# Minibinder mutations against a gammaproteobacterial cytochrome c

The target is cytochrome c from Gammaproteobacteria, or possibly one domain of it.

Target sequence: MTHSFFRTVIITLMLSPGAFAAEPAQTGNAHDARQAIVLDSEERAVVLTEMRIFLQSVQQVTEGISNDDMDRVATAARQSGRNAQGAMPASLPGKLPVAFKKLGFDTHAKFDALALDAEQLGDGGHALEQLGQLLNNCVTCHAAFRFEVSAGEHPDAAR

Starting binder sequence: SNEELEDLYYRILYAIKNKQKEAVDDLLEELGEVDEEEFDAVAAEESDDETPKSASEARDFLERVRQ

Modelled complex:
Amino acid sequence: MTHSFFRTVIITLMLSPGAFAAEPAQTGNAHDARQAIVLDSEERAVVLTEMRIFLQSVQQVTEGISNDDMDRVATAARQSGRNAQGAMPASLPGKLPVAFKKLGFDTHAKFDALALDAEQLGDGGHALEQLGQLLNNCVTCHAAFRFEVSAGEHPDAAR
Amino acid sequence: SNEELEDLYYRILYAIKNKQKEAVDDLLEELGEVDEEEFDAVAAEESDDETPKSASEARDFLERVRQ
């Protein structure tokens, strides 16, 4: 009665629903719950280039603070401010989630604020605090989003 | 919705920042179709010293890009 009422046949059939749930969860990103942003290869390259420039600015700001070189800090931070942007495809903004766009614009604004305060105050401790707040944007965005290349831009096509 | 208005606001910021002349006419059309009071509330919340604070300012910025 105890195990037989478990309806072994029905339970066996009910365990089959895992096939439906497993298919979407195993799209090559089963361990990555981040929201996918689907871009073509040119669009993805533009965004990744901006990410590399952000990392360069972070490295240079950190080094400048460490050397007490606040003019260098200001120059490095301004490199990633609001005016530090190359050409972007007009199709790109519509493909980015609004939260992604908000974090990106806030990050550029925070780099400008860091540059200005480095010039006006020359205080490494203050610059380090601003850098920490700025990096929180990086952590938040990188925890939430990932990129996928459009099917027509699949890497296998390059082989 | 409020997310749609925020998305429009940030698409406008992109066009302004990148001087995307080809995007201006479509964005002005979309901006003319939204509830201006609701958009102004979004713009006021999302703006800073260098970005549009209202639909009226957003139009002015977009017109400068077109020129």

All structures and effects on binding described here are computed predictions, not measurements.

Trial 1. The binder mutations E6I, N18V and E46S together rank far lower than the starting design. In the starting binder, Glu6 on helix 1 and Glu46 in a loop each form a salt bridge with the target's Lys102, while Asn18 on helix 1 rests against the target's Met88. The mutations remove both negative charges near that lysine and put a β-branched side chain, less suited to a helix, at position 18. The variant has no reliable predicted placement on the target, so its contacts cannot be read and no single mutation can be blamed. The starting sequence remains the working design.

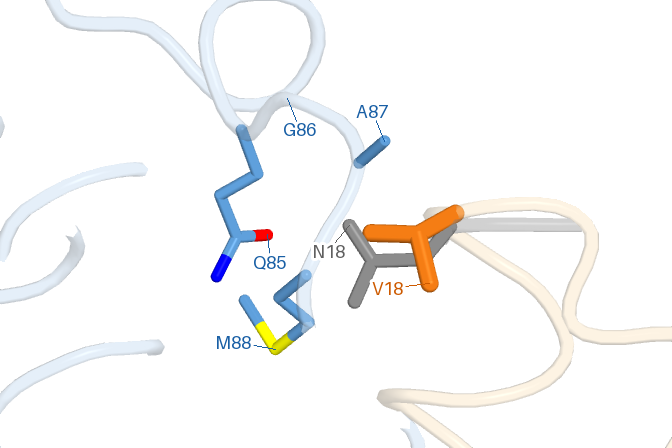
N18V near target Gln85, Gly86, Ala87 and Met88, with the old side chain in gray, the new one in orange and target residues in blue. Each close-up shows one of several predicted models, with close polar atoms joined by dashes; the text follows the consensus of the predictions, so the two can differ.

Trial 2. With D7T, Y10F and Y14F, the binder comes out far behind in the prediction. All three sites are on helix 1. Its Asp7 pairs with the target's Lys101 and touches Val98, its Tyr10 lies against the target's Lys101, Lys102 and Phe105, and its Tyr14 against the target's Met88, Pro93, Lys101 and Phe105. Phenylalanine keeps each ring but drops the hydroxyl, and threonine cannot form a salt bridge. Any of these losses could matter, but the modelled complex is too uncertain to show which. None is kept.

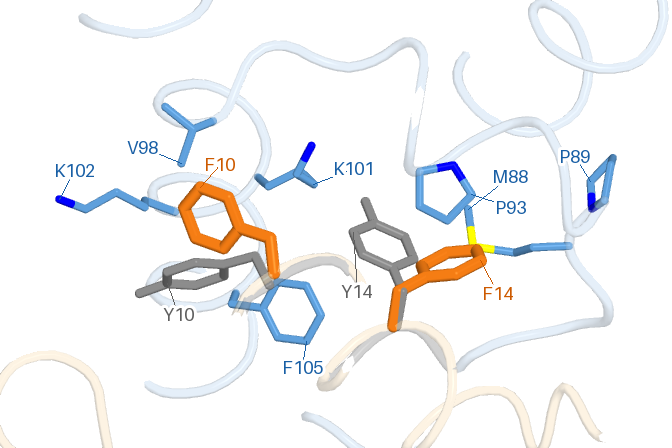
Y14F and Y10F, overlaid on the earlier design's pose, with target Met88, Pro93, Lys101, Lys102 and Phe105 among the residues drawn.

Trial 3. The combination D26A, D60A and E63L ranks about level with the working design. Binder positions 26 (helix 2), 60 and 63 (helix 4) make no lasting contact with the target before or after, which probably explains why three acidic groups can go with so little effect. The binder's Asn18 loses its contact with the target's Met88, at no evident cost. The working design is unchanged.

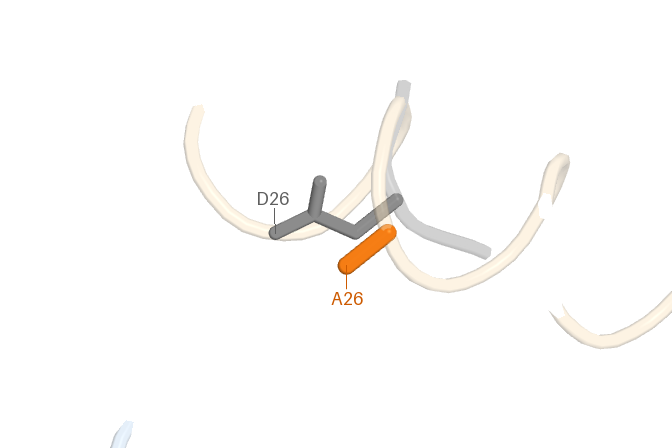
D26A, with no target residue near enough to draw.

Trial 4. D7S, Q20T and E50R score far below the working design. The binder's loop residue Gln20 hydrogen-bonds to the backbone of the target's Met88 and touches Ala90, and the shorter threonine may not reach as far. Serine at binder position 7 gives up the charge that pairs with the target's Lys101. The binder's Glu50, also in a loop, forms a salt bridge with the target's Arg82, so arginine here could turn attraction into repulsion. These explanations remain inferences, because the variant settles into no dependable binding position. It is dropped.

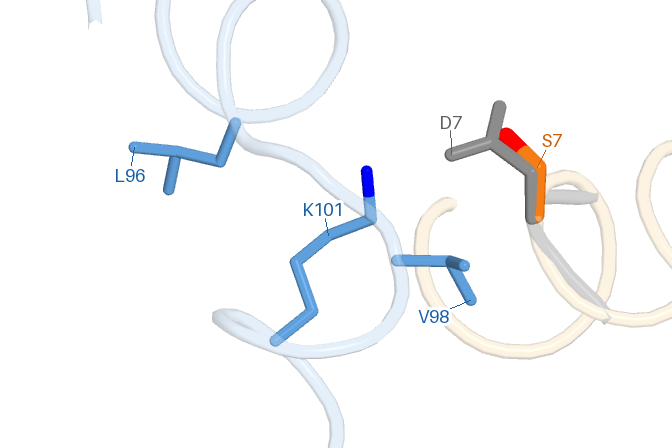
D7S, overlaid on the earlier design's pose, beside target Leu96, Val98 and Lys101.

Trial 5. The pair Y14E and E46R ranks far lower than the working design. The binder's Tyr14 covers a largely nonpolar patch that includes the target's Met88, Pro93 and Phe105. Glutamate offers much less surface there and would be costly to bury, even with the target's Lys101 nearby. Arginine at binder position 46 brings a positive charge to a site that pairs with the target's Lys102. No trustworthy complex is predicted, and the two effects cannot be separated. Neither mutation is carried forward.

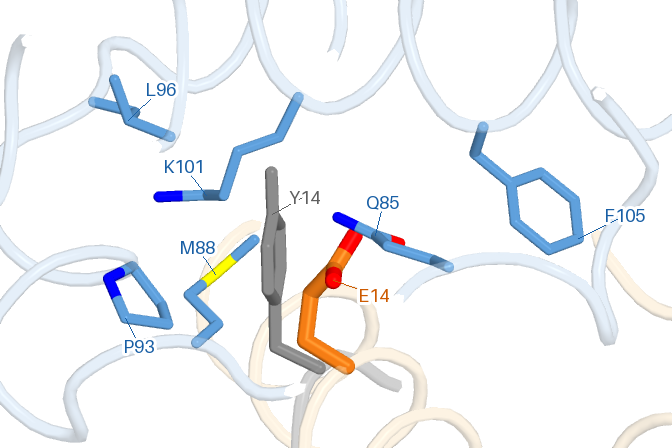
Y14E among target Gln85, Met88, Pro93, Leu96, Lys101 and Phe105.

Trial 6. Combining D7R, Y14F and E46D puts the binder far behind in the prediction, with its placement on the target unresolved. Chemically, the harshest change is at binder position 7, where the acid paired with the target's Lys101 becomes a base. The others are milder: the binder's Tyr14 loses its hydroxyl, and its Glu46 keeps its charge but has less reach toward the target's Lys102. Y14F accompanies a change to Asp7 both here and in trial 2, so its own effect is unknown. The working design stays as it is.

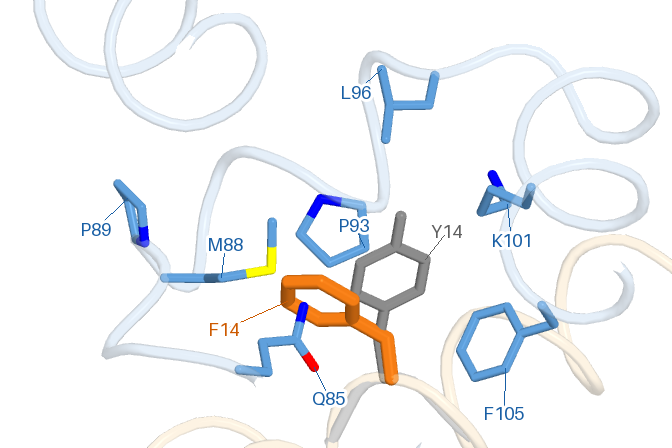
Y14F, overlaid on the earlier design's pose, near target Met88, Pro93, Leu96, Lys101 and Phe105.

Trial 7. A variant carrying Y10D and Q20K scores far below the working design. Aspartate at binder position 10 might seem to suit the target's Lys101 and Lys102, but it cannot replace a ring that lies against both lysines and the target's Phe105. Lysine at binder position 20 swaps the amide that bonds to the target's Met88 backbone for a flexible, charged group. With no credible model of the bound variant, either could be responsible. Both are discarded.

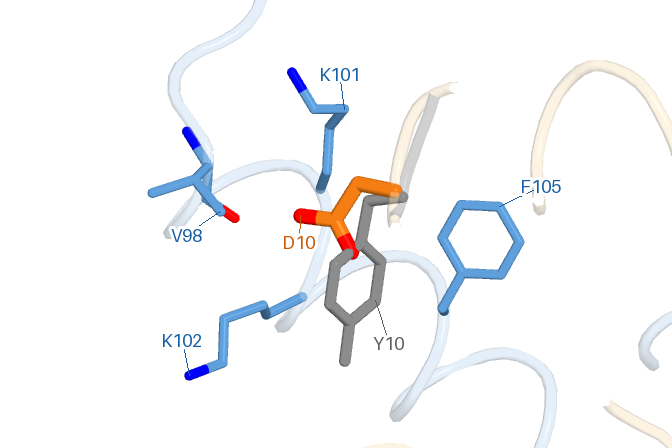
Y10D, overlaid on the earlier design's pose, facing target Val98, Lys101, Lys102 and Phe105.

Trial 8. L13I alone ranks lower than the working design. Leucine and isoleucine at this helix 1 position both touch the target's Phe105. Elsewhere, the binder's Glu6 gains a packing contact with the target's Lys102, and its Glu50 stops packing against the target's Arg82. These shifts do not clearly explain the drop. Isoleucine branches closer to the backbone, so it may fit the helix or the phenyl ring less well. Leu13 is retained.

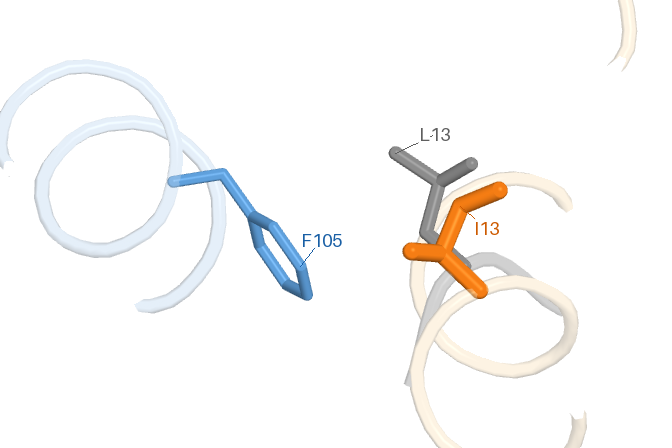
L13I next to target Phe105.

Trial 9. With D7E and E50W, the design ranks far lower. Glutamate preserves the charge at binder position 7 but lengthens the side chain that meets the target's Val98 and Lys101. Tryptophan at binder position 50 replaces the acid paired with the target's Arg82 with a bulky, neutral ring. The prediction yields no firm binding arrangement, so it is unclear whether reach, bulk or lost charge is the problem. The starting sequence is still the working design.

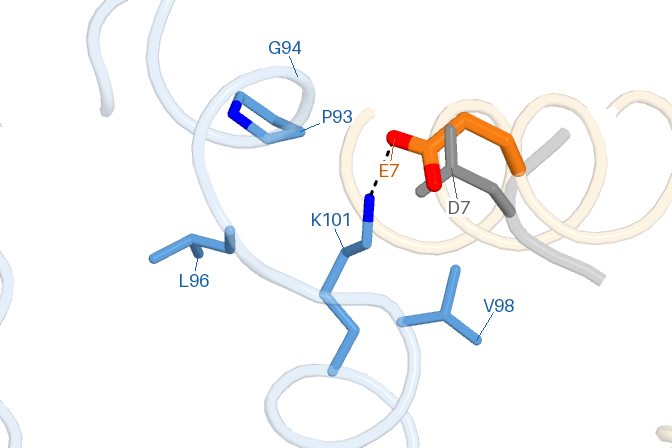
D7E near target Pro93, Gly94, Leu96, Val98 and Lys101.

Trial 10. The single mutation K17R comes out ahead in the prediction. On helix 1 of the binder, Lys17 rests against the target's Gln85, whereas Arg17 lies against the target's Phe105. The charge is the same, so the gain probably comes from shape: arginine is longer and ends in a flat guanidinium group that suits an aromatic neighbor. It joins the binder's Tyr10, Leu13 and Tyr14 around that ring. K17R enters the working design.

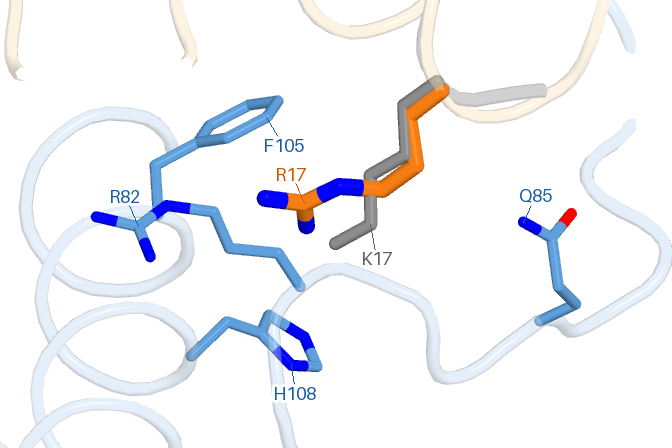
K17R with target Arg82, Gln85, Phe105 and His108.

Trial 11. Q20H and S47P together score above the working design. Like the glutamine it replaces, the binder's His20 hydrogen-bonds to the backbone of the target's Met88 and touches Ala90. It also bonds to the Ala90 backbone and packs against Pro89, suggesting that a compact polar ring fits this target loop well. Binder position 47 stays clear of the target, though proline may stiffen its loop, so the credit cannot be assigned to histidine alone. Elsewhere, the binder's Arg17 gains a hydrogen bond to the target's Gln85, its Glu3 loses a contact with the target's Val98, and its Glu46 loses the salt bridge to the target's Lys102. That salt bridge appears dispensable in this setting. Both mutations are carried forward.

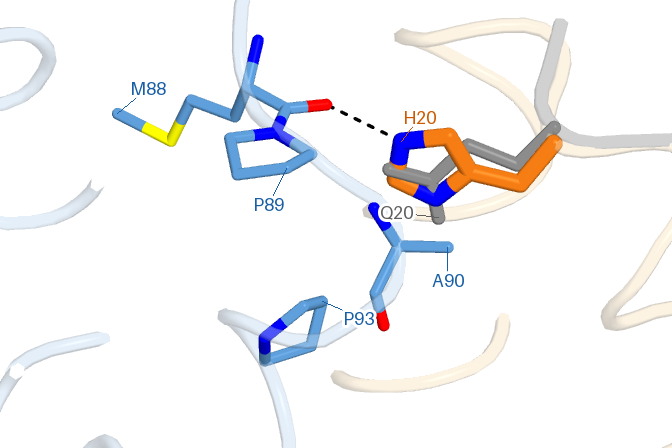
Q20H beside target Met88, Pro89, Ala90 and Pro93.

Trial 12. D26E leaves the ranking essentially unchanged. Neither acid at this position on the binder's helix 2 keeps any contact with the target. As with alanine in trial 3, the site seems too far from the interface to matter much. The working design keeps Asp26.

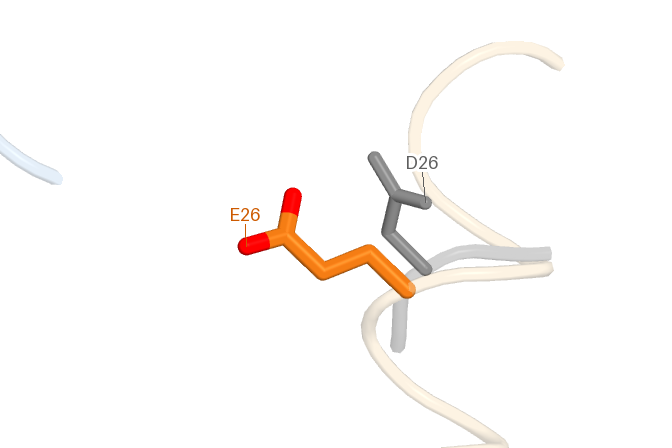
D26E, with no target residue in drawing range.

Trial 13. With D49P, the binder scores about the same as the working design. Its loop residue Asp49 has no persistent target contact, and proline only grazes the target's Arg82. The binder's Glu3 regains contact with the target's Val98 while its Asp7 loses that contact, an exchange that may roughly cancel out. The mutation is not adopted.

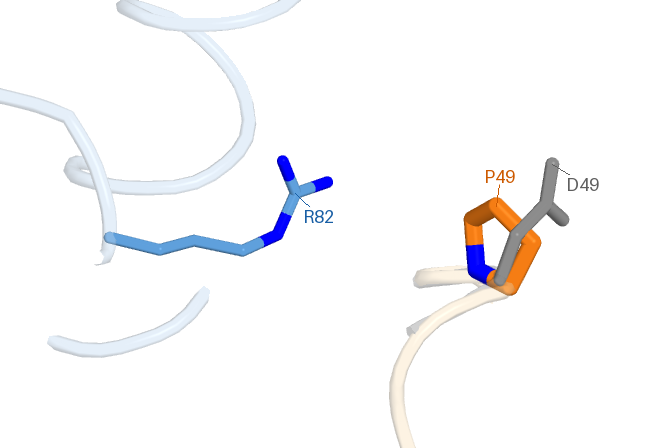
D49P near target Arg82.

Trial 14. S54T comes out roughly even in the prediction. It adds a methyl group to a binder loop residue that engages the target neither before nor after, and no contacts shift elsewhere. Ser54 stays in the working design.

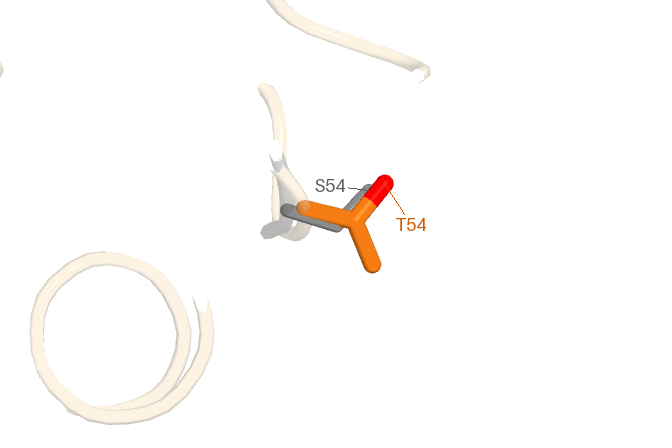
S54T, with no target residue close enough to show.

Trial 15. The set T51N, F61L and E63L ranks higher than the working design. Binder position 51 is in a loop, positions 61 and 63 are on helix 4, and none makes a stable target contact with either side chain. The only interface change is that the binder's Glu50 loses its salt bridge with the target's Arg82, so the contacts do not explain the gain. An effect on the binder's own fold is possible. E63L was also part of the neutral set in trial 3, but none of the three is tested alone. All join the working design.

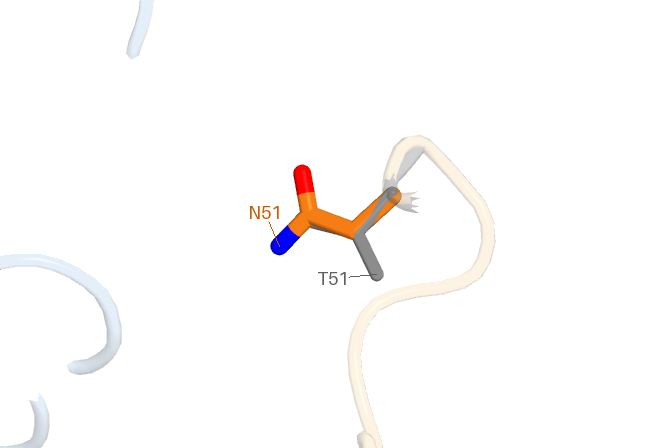
T51N, with no target residue nearby to draw.

Trial 16. Y10V scores below the working design. The binder's Tyr10 spans the target's Lys101, Lys102 and Phe105, whereas Val10 reaches only Lys101. The binder's Tyr14 also loses a contact with the target's Leu96. Valine is nonpolar but probably too small to cover this surface, an interpretation that also fits the short aspartate in trial 7. Tyr10 is kept.

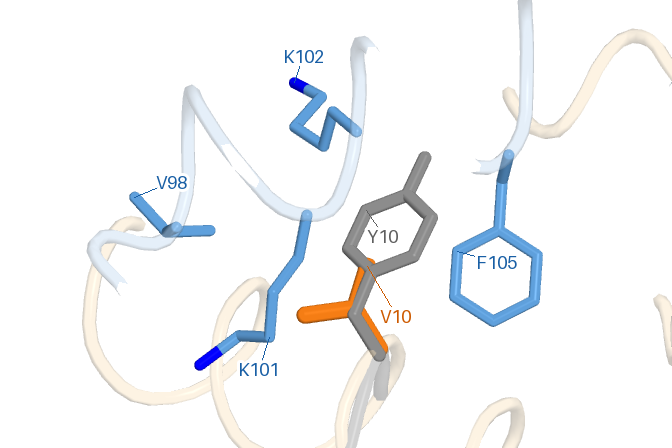
Y10V facing target Val98, Lys101, Lys102 and Phe105.

The best design overall is the one from trial 15. It carries K17R, Q20H, S47P, T51N, F61L and E63L, ranks far higher than the starting design and has a confidently predicted interface.

Final binder sequence: SNEELEDLYYRILYAIRNKHKEAVDDLLEELGEVDEEEFDAVAAEEPDDENPKSASEARDLLLRVRQ

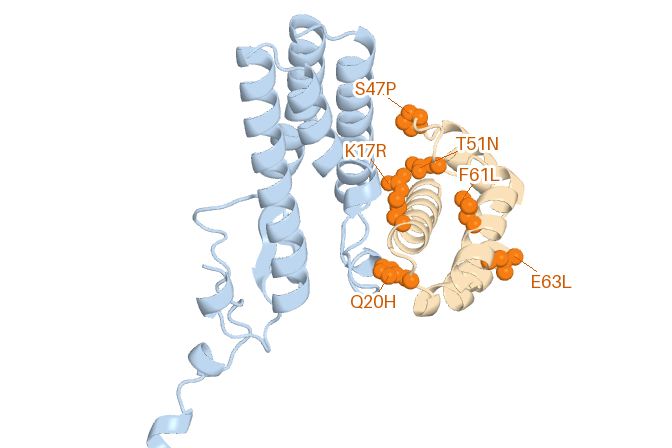
The final complex, with the target in pale blue, the binder in pale orange and side chains that differ from the start as orange spheres.

The predictions favor a binder whose helix 1 covers the target's Phe105 and the neighboring Met88, Pro93, Leu96 and Lys101. On the binder, that means a large ring at position 10, leucine over isoleucine at 13, and arginine over lysine at 17, where it meets the target's Phe105 and Gln85 despite lying near the like-charged Arg82. Tyr14 sits at the center of this patch and is best retained, although it is never mutated alone. Along the target loop around Met88 and Ala90, the favored design uses polar side chains that bond to the backbone, namely the binder's Asn18 and His20.

The target's basic residues are met by acids in the final model: the binder's Glu6 pairs with Lys102, its Asp7 with Lys101 and its Asp48 with Arg82. The salt bridges from the binder's Glu46 and Glu50 disappear as the ranking rises, so not every charge pair seems necessary. The predictions argue against shrinking Tyr10 and against changing several interface residues at once. They also suggest caution with Asp7, since every variant that alters it ranks far lower, though always alongside other mutations. Binder positions 26, 49 and 54 appear tolerant of the changes tried, while the gain from positions 51, 61 and 63 suggests that residues away from the interface can still influence predicted binding.